Interviewer: The target is a putative pterin-4-alpha-carbinolamine dehydratase from Pseudomonadota: MTTTTPSSMLPKKDWSRESRRALSPTEVVAQLGLLPGWRLAGDGADVAIEKSFTFANYHETMAFVNAVAFIAHVQDHHPDLSVHYGRCTVRLNTHDVGGISATDVECATRIDALLLLQAA

The starting binder is a nanobody: QVQLQESGGGLVQAGGSLRLSCAVSGIMDPIEAVYWYRQAPGKQRELVAIITSSGRKFYADSAKGRFTISRDNTKNTVYLQMDNLKPEDTAVYYCNAYERMKDYWGQGTQVTVSS

Backbone model:
Amino acid sequence: MTTTTPSSMLPKKDWSRESRRALSPTEVVAQLGLLPGWRLAGDGADVAIEKSFTFANYHETMAFVNAVAFIAHVQDHHPDLSVHYGRCTVRLNTHDVGGISATDVECATRIDALLLLQAA
Amino acid sequence: QVQLQESGGGLVQAGGSLRLSCAVSGIMDPIEAVYWYRQAPGKQRELVAIITSSGRKFYADSAKGRFTISRDNTKNTVYLQMDNLKPEDTAVYYCNAYERMKDYWGQGTQVTVSS
């Protein structure tokens, strides 16, 4: 019978077959134009996109944080988070390429989609 | 109490040039980024250009090659030089400063390009 360690319940995206690169300045502007509320932060190799999300209380904030953690795990790409009572700031960049990549944009898009779950 | 004041808008003929200014006051630290947006009547606001605290510059496709963003840190002022203007550039231009996870907006300056 099986005594093996169970496989992960949360499969992760495999970036090993993707050629990741820093987006050009023009590409960054185009993507930021499609990402409401996301802003440039940092500079040089630490340049990132970031957005602050506000909530009525700590329980709502932490529910959001956990949802972001789920997205980060699935995307195998982890933002920097600054968490307060009613606010979470999400900051994304791709250190391997020294800038902002398509991975950051995809994560930002999925994180924004969390807020759409309340529209139904 | 960060305050932004745009200036330099006006009426200009197609092919002409304007230089917009965004004077930033009330800050203690360098602003991480300053943005120029524009909004034409009936359209969504669109991002035109960004300059970072180190002077790194980003442009929308519609602006690349015609617009130049720059800054003078001694005056805490950001400029948008707009050359070869087209009627499609007609809009209210806004500067926006991002600092410590907060956004600050100016009142806007009208740019009108006649054909």
């Amino acid at each position: 019978m099986t005594t093996t360690t169970p496989s992960s319940m949360l499969p992760k995206k495999d970036w090993s077959r993707e050629s990741r690169r820093a987006l050009s300045p023009t590409e960054v502007v185009a993507q930021l134009g499609l990402l409401p509320g996301w802003r440039l932060a940092g500079d040089g190799a630490d340049v990132a996109i970031e957005k602050s999300f506000t909530f009525a209380n700590y329980h709502e904030t932490m529910a959001f944080v956990n949802a972001v953690a789920f997205i980060a795990h699935v995307q195998d790409h982890h933002p920097d988070l600054s968490v307060h009572y009613g606010r979470c700031t999400v900051r994304l960049n791709t250190h391997d390429v020294g800038g902002i990549s398509a991975t950051d944009v995809e994560c930002a898009t999925r994180i924004d989609a969390l807020l759409l779950l309340q529209a139904a | 109490q960060v305050q932004l004041q745009e200036s330099g808008g006006g009426l200009v003929q197609a092919g002409g040039s304007l230089r917009l200014s965004c004077a930033v006051s009330g800050i203690m630290d360098p602003i991480e980024a300053v943005y120029w947006y524009r909004q034409a009547p009936g359209k969504q606001r669109e991002l035109v250009a960004i300059i970072t605290s180190s002077g790194r510059k980003f442009y929308a496709d519609s602006a690349k090659g015609r617009f130049t963003i720059s800054r003078d840190n001694t005056k805490n002022t950001v400029y948008l030089q707009m050359d070869n203007l087209k009627p499609e550039d007609t809009a209210v231009y806004y500067c926006n400063a991002y600092e410590r996870m907060k956004d600050y907006w100016g009142q806007g300056t009208q740019v009108t390009v006649s054909s």

Where do they meet?

Designer: On a helix, nearby strands and a loop of the target. The binder's Leu47, Ile50, Phe58 and Asp61 cover a largely hydrophobic patch formed by the target's Pro25, Thr26, Val28, Val29 and Leu40. Binder Tyr35, Tyr37, Asn96, Tyr98 and Asp103 surround target Arg39, while binder Ser54 hydrogen-bonds to target Asp43. Numbering runs sequentially along each chain, without an antibody scheme. Every structure and outcome here is computed, not measured.

Interviewer: Is Y98F/M101D something I'd regret ordering?

Designer: Not really; predicted binding is about the same. In CDR3, Phe98 gives up tyrosine's contacts with target Arg39 and Glu50. Asp101 trades methionine's packing against target Thr89 for a hydrogen bond to target Ser52 and a salt bridge to target Arg87. Gains and losses may cancel, and the starting design remains the incumbent.

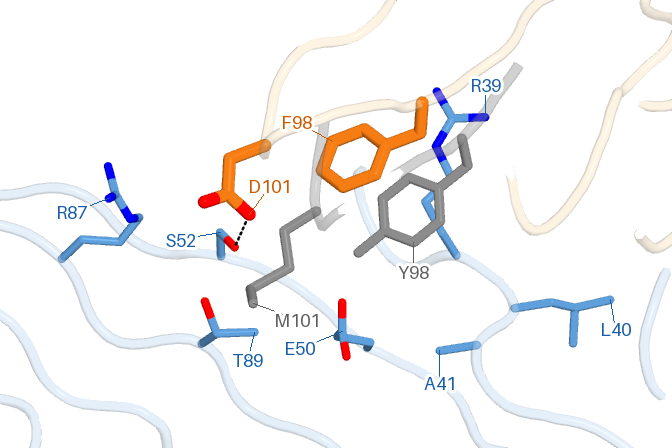
Y98F/M101D near target Arg39, Glu50, Ser52 and Arg87, with old side chains gray, new ones orange and target residues blue. Dashes in these pictures mark polar contacts in a single prediction; the text goes by what most predictions agree on, which may be fewer bonds.

Interviewer: Were the binder to carry I50T, how would it fare against the incumbent?

Designer: Likely far worse. Ile50 in CDR2 rests against target Val29 and Leu40, and with threonine there is no reliable bound arrangement. A smaller, polar side chain probably covers that greasy patch poorly.

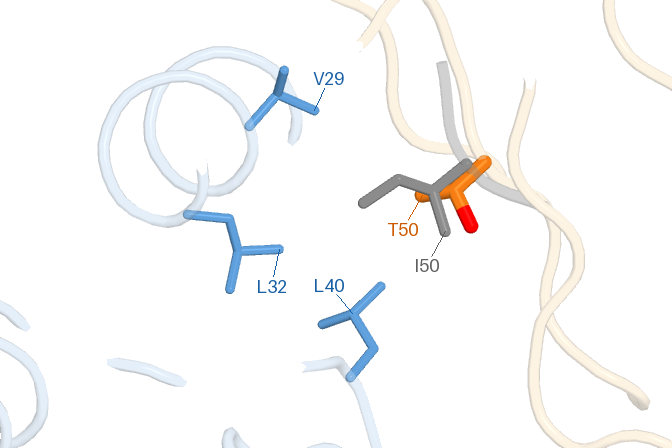
I50T beside target Val29, Leu32 and Leu40.

Interviewer: Can you say whether the binder attaches better after R56T/Y98D?

Designer: No, it is expected to attach about as before. Binder position 56 only grazes the target either way. Asp98 loses tyrosine's contacts with target Glu50 but adds a salt bridge to target Arg39, plausibly an even trade. Neither swap is kept.

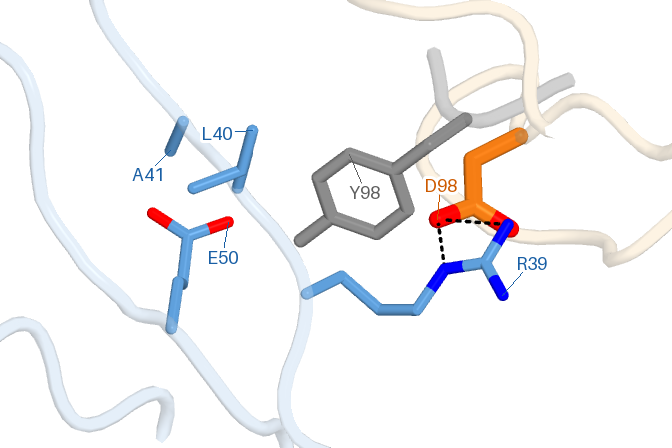
Y98D with target Arg39 and Glu50.

Interviewer: Is it true that F58Y/M101D would leave binding unaffected?

Designer: No, predicted binding rises, and this becomes the incumbent. Tyr58 covers the same target residues as phenylalanine: Pro25, Val28, Val29 and Leu40. Asp101 leaves target Thr89 to sit against target Ser52 and Arg87, forming a hydrogen bond and a salt bridge. An acid seems well suited there, though the two swaps share the credit.

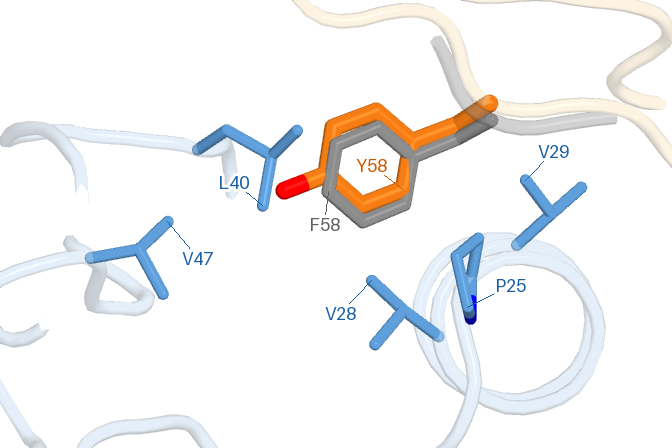
F58Y against target Pro25, Val28, Val29 and Leu40.

Interviewer: Would I regret adding Y98F/K102R?

Designer: No, it improves modelled binding, so both swaps carry forward. Tyr98, which by now hydrogen-bonds to target Ser52, gives way to a ring that keeps target Arg39 and also lies against target Gly37. Framework Leu47 picks up target Leu32 and Gly33. Closer packing may explain the gain, but Arg102 could contribute even though neither it nor lysine makes a lasting contact.

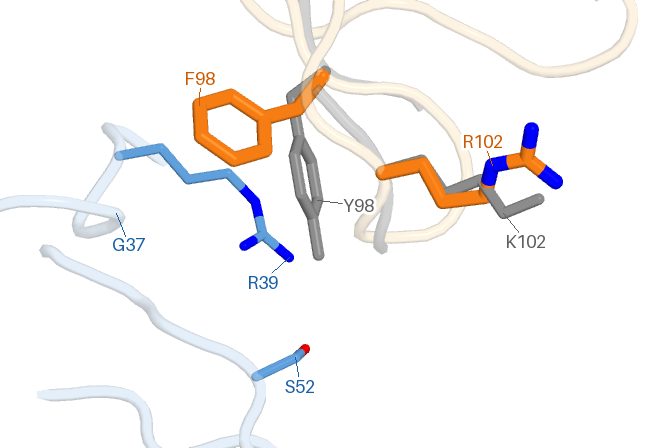
Y98F/K102R with target Gly37, Arg39 and Ser52.

Interviewer: How would a binder carrying Y35M/Y59F compare with the incumbent?

Designer: Likely far worse, with no dependable placement on the target. Tyr35 in CDR1 lies against target Arg39 and hydrogen-bonds to the backbone of target Leu40, whereas binder Tyr59 only brushes the helix. Losing Tyr35 is the likelier cause, though this design doesn't isolate it.

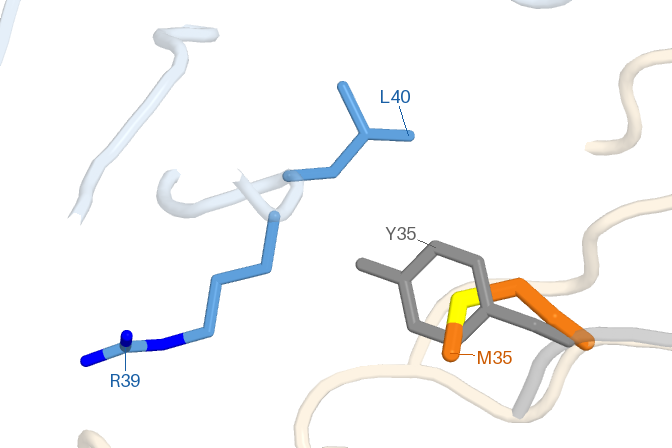
Y35M, laid onto the earlier design's pose, near target Arg39 and Leu40.

Interviewer: Does the binder attach better after F98Y/D101N?

Designer: No, it is predicted to attach less well. The incumbent's Asp101 bridges to both target Arg39 and Arg87, while neutral asparagine offers only hydrogen bonds to target Ser52 and Thr89. Tyr98 regains target Glu50, and binder Asp103 regains its bridge to target Arg39, but packing against target Leu32, Gly33 and Gly37 disappears. The recovered contacts apparently don't cover the losses.

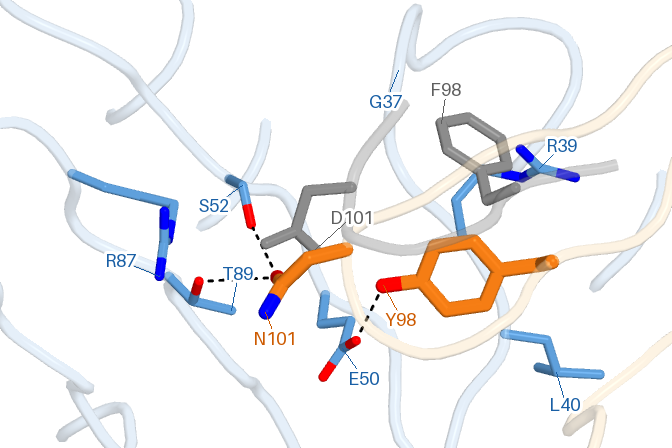
F98Y/D101N among target Gly37, Arg39, Glu50, Ser52, Arg87 and Thr89.

Interviewer: Is it true that R56N/Y58W would make no difference to binding?

Designer: No, computed binding drops sharply. Asn56 loses the salt bridge that the incumbent's Arg56 makes with target Asp43. Trp58 reaches target Val47 but lets go of target Val29, and binder Asp101 loses its bridge to target Arg39. The bulkier ring may unseat the binder, but the lost charge could matter too.

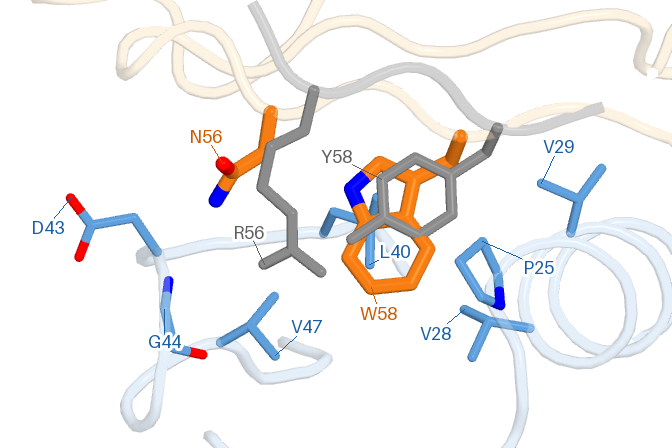
R56N/Y58W near target Val29, Leu40, Asp43 and Val47.

Interviewer: Is Y35F/T52V an order I'd regret?

Designer: Probably; predicted binding gets much worse, and no convincing complex emerges. Phe35 keeps the ring but lacks the hydroxyl for the hydrogen bond to the target's Leu40 backbone. Binder Thr52 only skims that leucine, so I suspect the lost bond, without ruling out the valine.

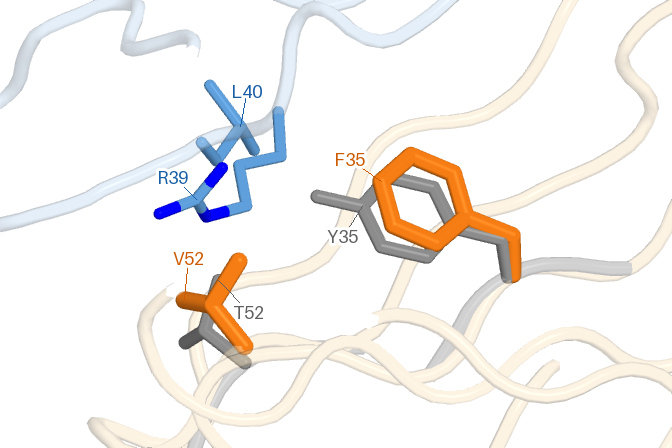
Y35F/T52V, laid onto the earlier design's pose, beside target Arg39 and Leu40.

Interviewer: Were the binder to carry S54T/Y58H, how would it fare?

Designer: Likely far worse than the incumbent, and its position becomes uncertain. Histidine is smaller and more polar than Tyr58, so it may suit the target's hydrophobic patch poorly. Threonine's extra methyl could also disturb the hydrogen bond from binder position 54 to target Asp43.

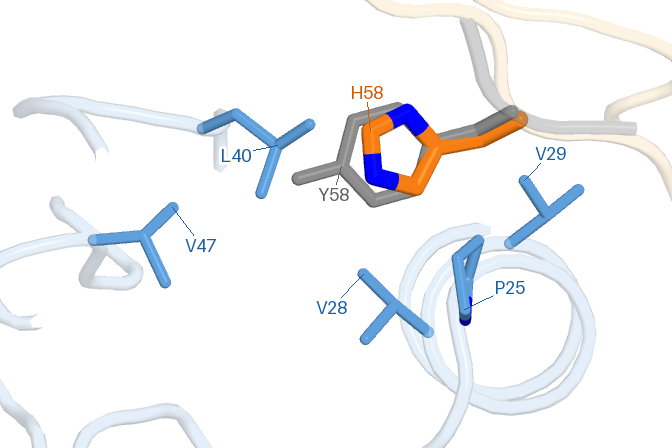
Y58H with target Pro25, Val28, Val29 and Leu40.

Interviewer: Would you say the binder attaches better after D103E?

Designer: Yes, it is predicted to attach better, and Glu103 joins the incumbent. By this stage Asp103 has no persistent target contact, and the longer glutamate merely grazes target Gly37. The charge is preserved with more reach, but the contacts don't explain the gain.

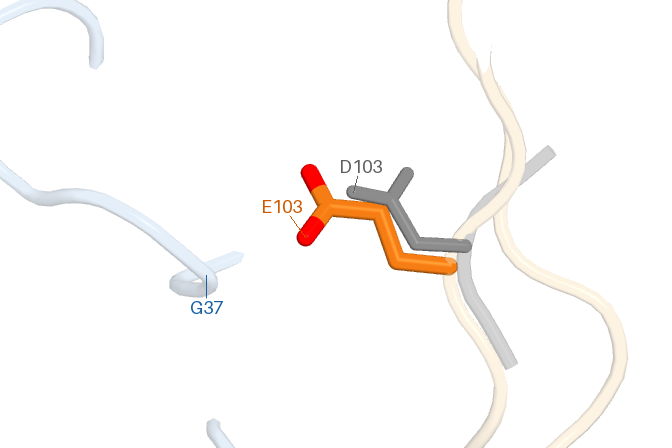
D103E near target Gly37.

Interviewer: Is it true that S54G/K57L would leave binding unaffected?

Designer: Yes, essentially unaffected in the prediction, so the incumbent stays. Gly54 gives up serine's hydrogen bond to target Asp43, and binder position 57 has no stable contact before or after. That hydrogen bond looks dispensable, at least in this pairing.

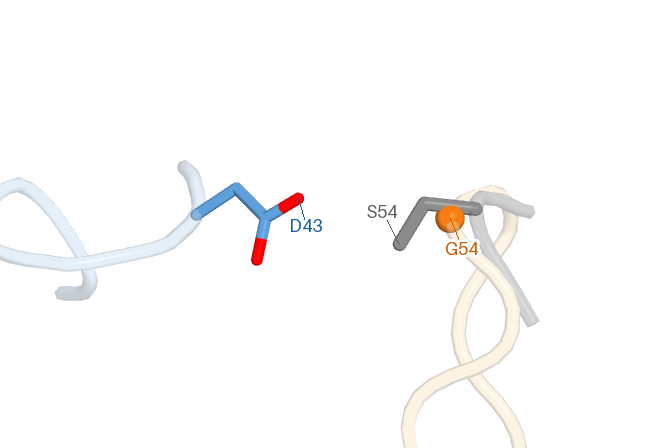
S54G beside target Asp43.

Interviewer: Would I regret ordering Y35E/Y59A?

Designer: Probably; modelled binding gets far worse, with no trustworthy docking. Glutamate might seem a natural partner for target Arg39, but it cannot reproduce Tyr35's flat ring and may not reach the target's Leu40 backbone. Ala59 removes a second ring, at the edge of the interface, so the blame can't be divided.

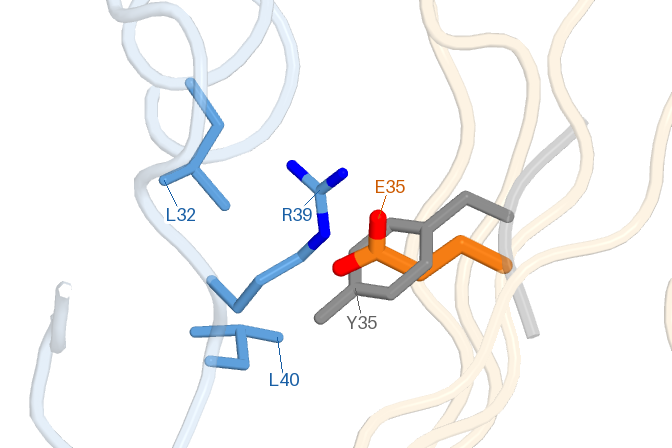
Y35E with target Leu32, Arg39 and Leu40.

Interviewer: With E103T, how would the binder fare relative to the incumbent?

Designer: Likely far worse. The direct loss is only a faint touch on target Gly37. However, binder Asp101 also loses its salt bridge to target Arg39, which now hydrogen-bonds to the backbone of binder Arg100. My inference is that an acid at 103 helps arrange CDR3 around the target's arginine.

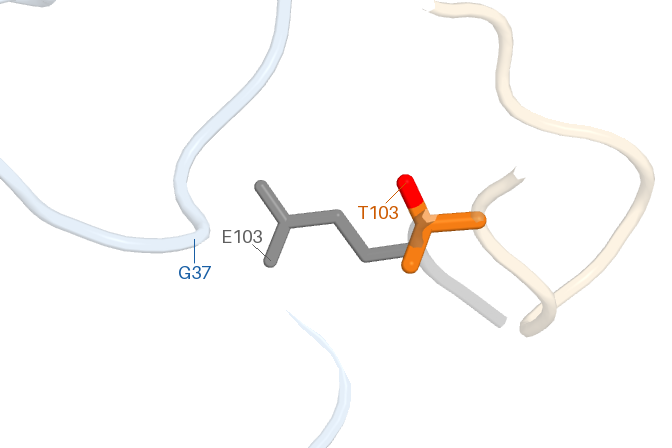
E103T near target Gly37.

Interviewer: After Y58D/D101L, does the binder attach better than before?

Designer: No, it is expected to attach far less well, and it finds no settled orientation. Asp58 brings a charge to where tyrosine covers hydrophobic target residues. Leu101 cannot make aspartate's bonds to target Arg39, Ser52 and Arg87. Either mismatch could be enough.

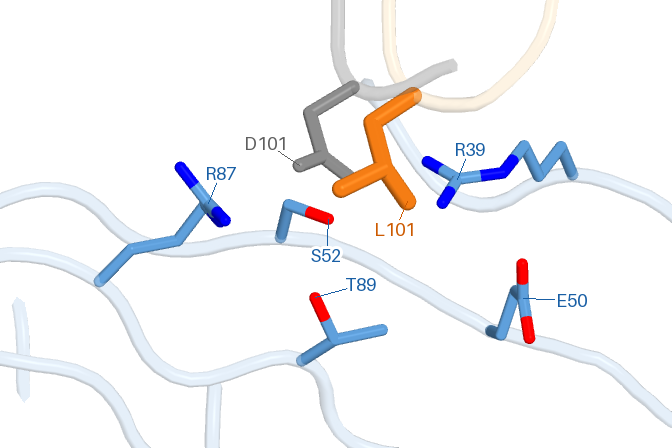
D101L, laid onto the earlier design's pose, near target Arg39, Ser52 and Arg87.

Interviewer: Is it fair to say E32Y/Y35F would leave binding as it is?

Designer: No, predicted binding falls steeply, without a reliable complex. Binder Glu32 only brushes target Leu40 and Ala41, although a tyrosine there might crowd them. Phe35 again lacks the hydroxyl that bonds to the target backbone. Seeing Y35F fare badly with two different partners strengthens the case for that bond.

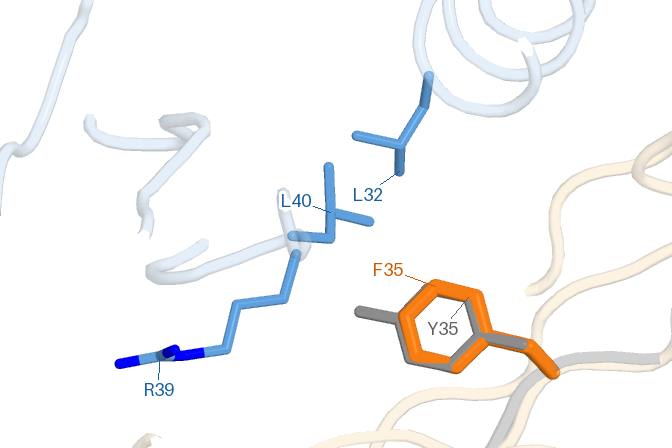
Y35F, laid onto the earlier design's pose, with target Leu32, Arg39 and Leu40.

Interviewer: Is I50F/F98S something I'd regret, binding-wise?

Designer: Probably; computed binding gets much worse, and the binder shifts. Position 50 leaves target Leu40 and scarcely reaches target Thr54. Ser98 exchanges target Gly37 and Arg39 for target His84 and Arg87, while binder Leu47 loses its hold on the helix. Too much bulk at 50, too little at 98, or both could displace it.

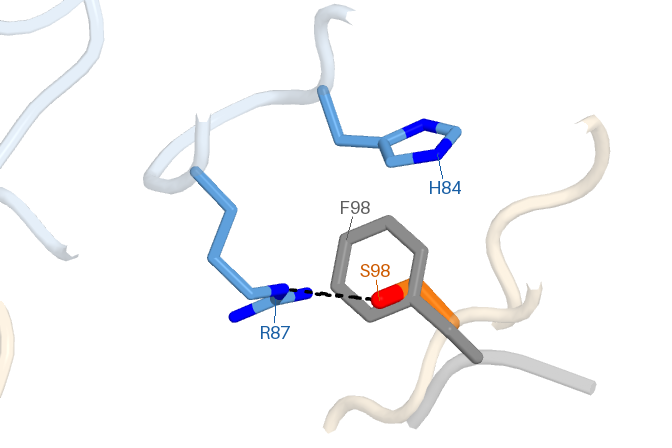
F98S near target His84 and Arg87, with the old binder laid onto the new pose.

Interviewer: Were the binder to carry Y35A/R100Y, how would it compare?

Designer: Likely far worse than the incumbent, and it sits differently altogether. Ala35 ends up against target Thr26 instead of target Arg39 and Leu40. Tyr100 loses arginine's light touch on target Arg39. Removing the Tyr35 ring may take away an anchor that sets the orientation.

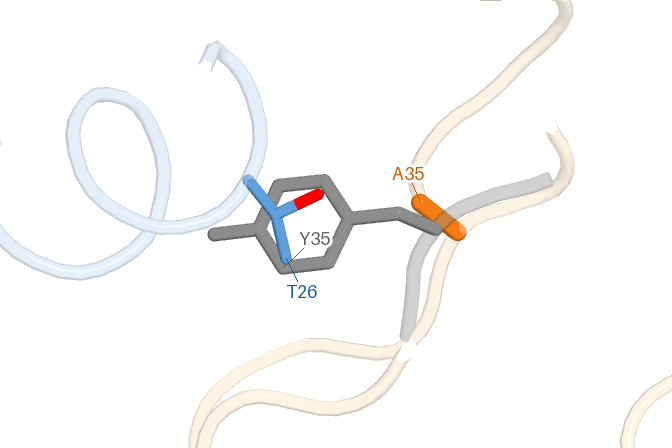
Y35A near target Thr26, with the old binder laid onto the new pose.

Interviewer: Can you say whether V34M makes the binder attach better?

Designer: No, predicted attachment is about as before, so the swap isn't kept. Neither side chain at this CDR1 position holds a steady contact with the target. Binder Glu32 gains a hydrogen bond to the backbone of target Gly42, with no evident benefit.

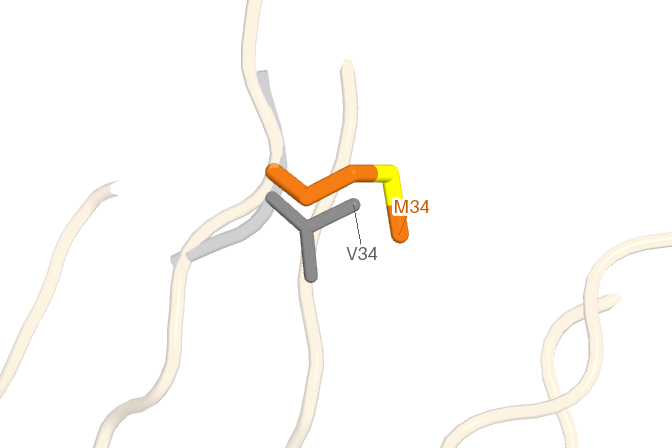
V34M, with no target residue close enough to be drawn.

Interviewer: Which design comes out best overall?

Designer: The one carrying F58Y/Y98F/M101D/K102R/D103E. It is predicted to bind far better than the start, and its interface is modelled with confidence.

Its sequence is: QVQLQESGGGLVQAGGSLRLSCAVSGIMDPIEAVYWYRQAPGKQRELVAIITSSGRKYYADSAKGRFTISRDNTKNTVYLQMDNLKPEDTAVYYCNAFERDREYWGQGTQVTVSS

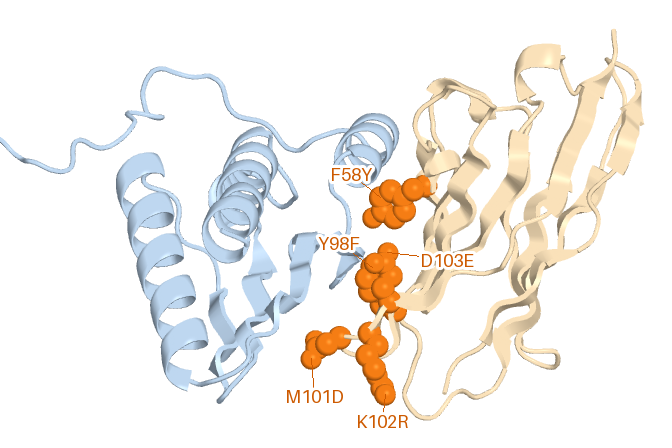
The whole final complex, with the target pale blue, the binder pale orange and side chains that differ from the start as orange spheres.

Interviewer: What does this target want from a binder?

Designer: The predictions favor hydrophobic cover for the target's helix and Leu40, supplied by the binder's Leu47, Ile50 and a tyrosine or phenylalanine at 58. They also favor tyrosine at binder position 35, with its ring against target Arg39 and its hydroxyl bonded to the target's Leu40 backbone. Every design that replaces it is predicted to be far worse, although each carries a second swap.

In CDR3, they favor aspartate at 101 to engage target Arg39, Ser52 and Arg87, and glutamate at 103 despite its scant direct contact. Phe98 fits against target Gly37 and Arg39 in the final design, but its value seems to depend on the swaps around it. In CDR2, Arg56 pairs with target Asp43, while Ser54 looks replaceable. Binder positions 34 and 57 tolerate the swaps tried.

The clearest things to avoid are threonine at binder position 50 or 103, each far worse on its own in the predictions. Paired swaps also argue against phenylalanine at 50, serine at 98, tryptophan, histidine or aspartate at 58, and removing the negative charge at 101.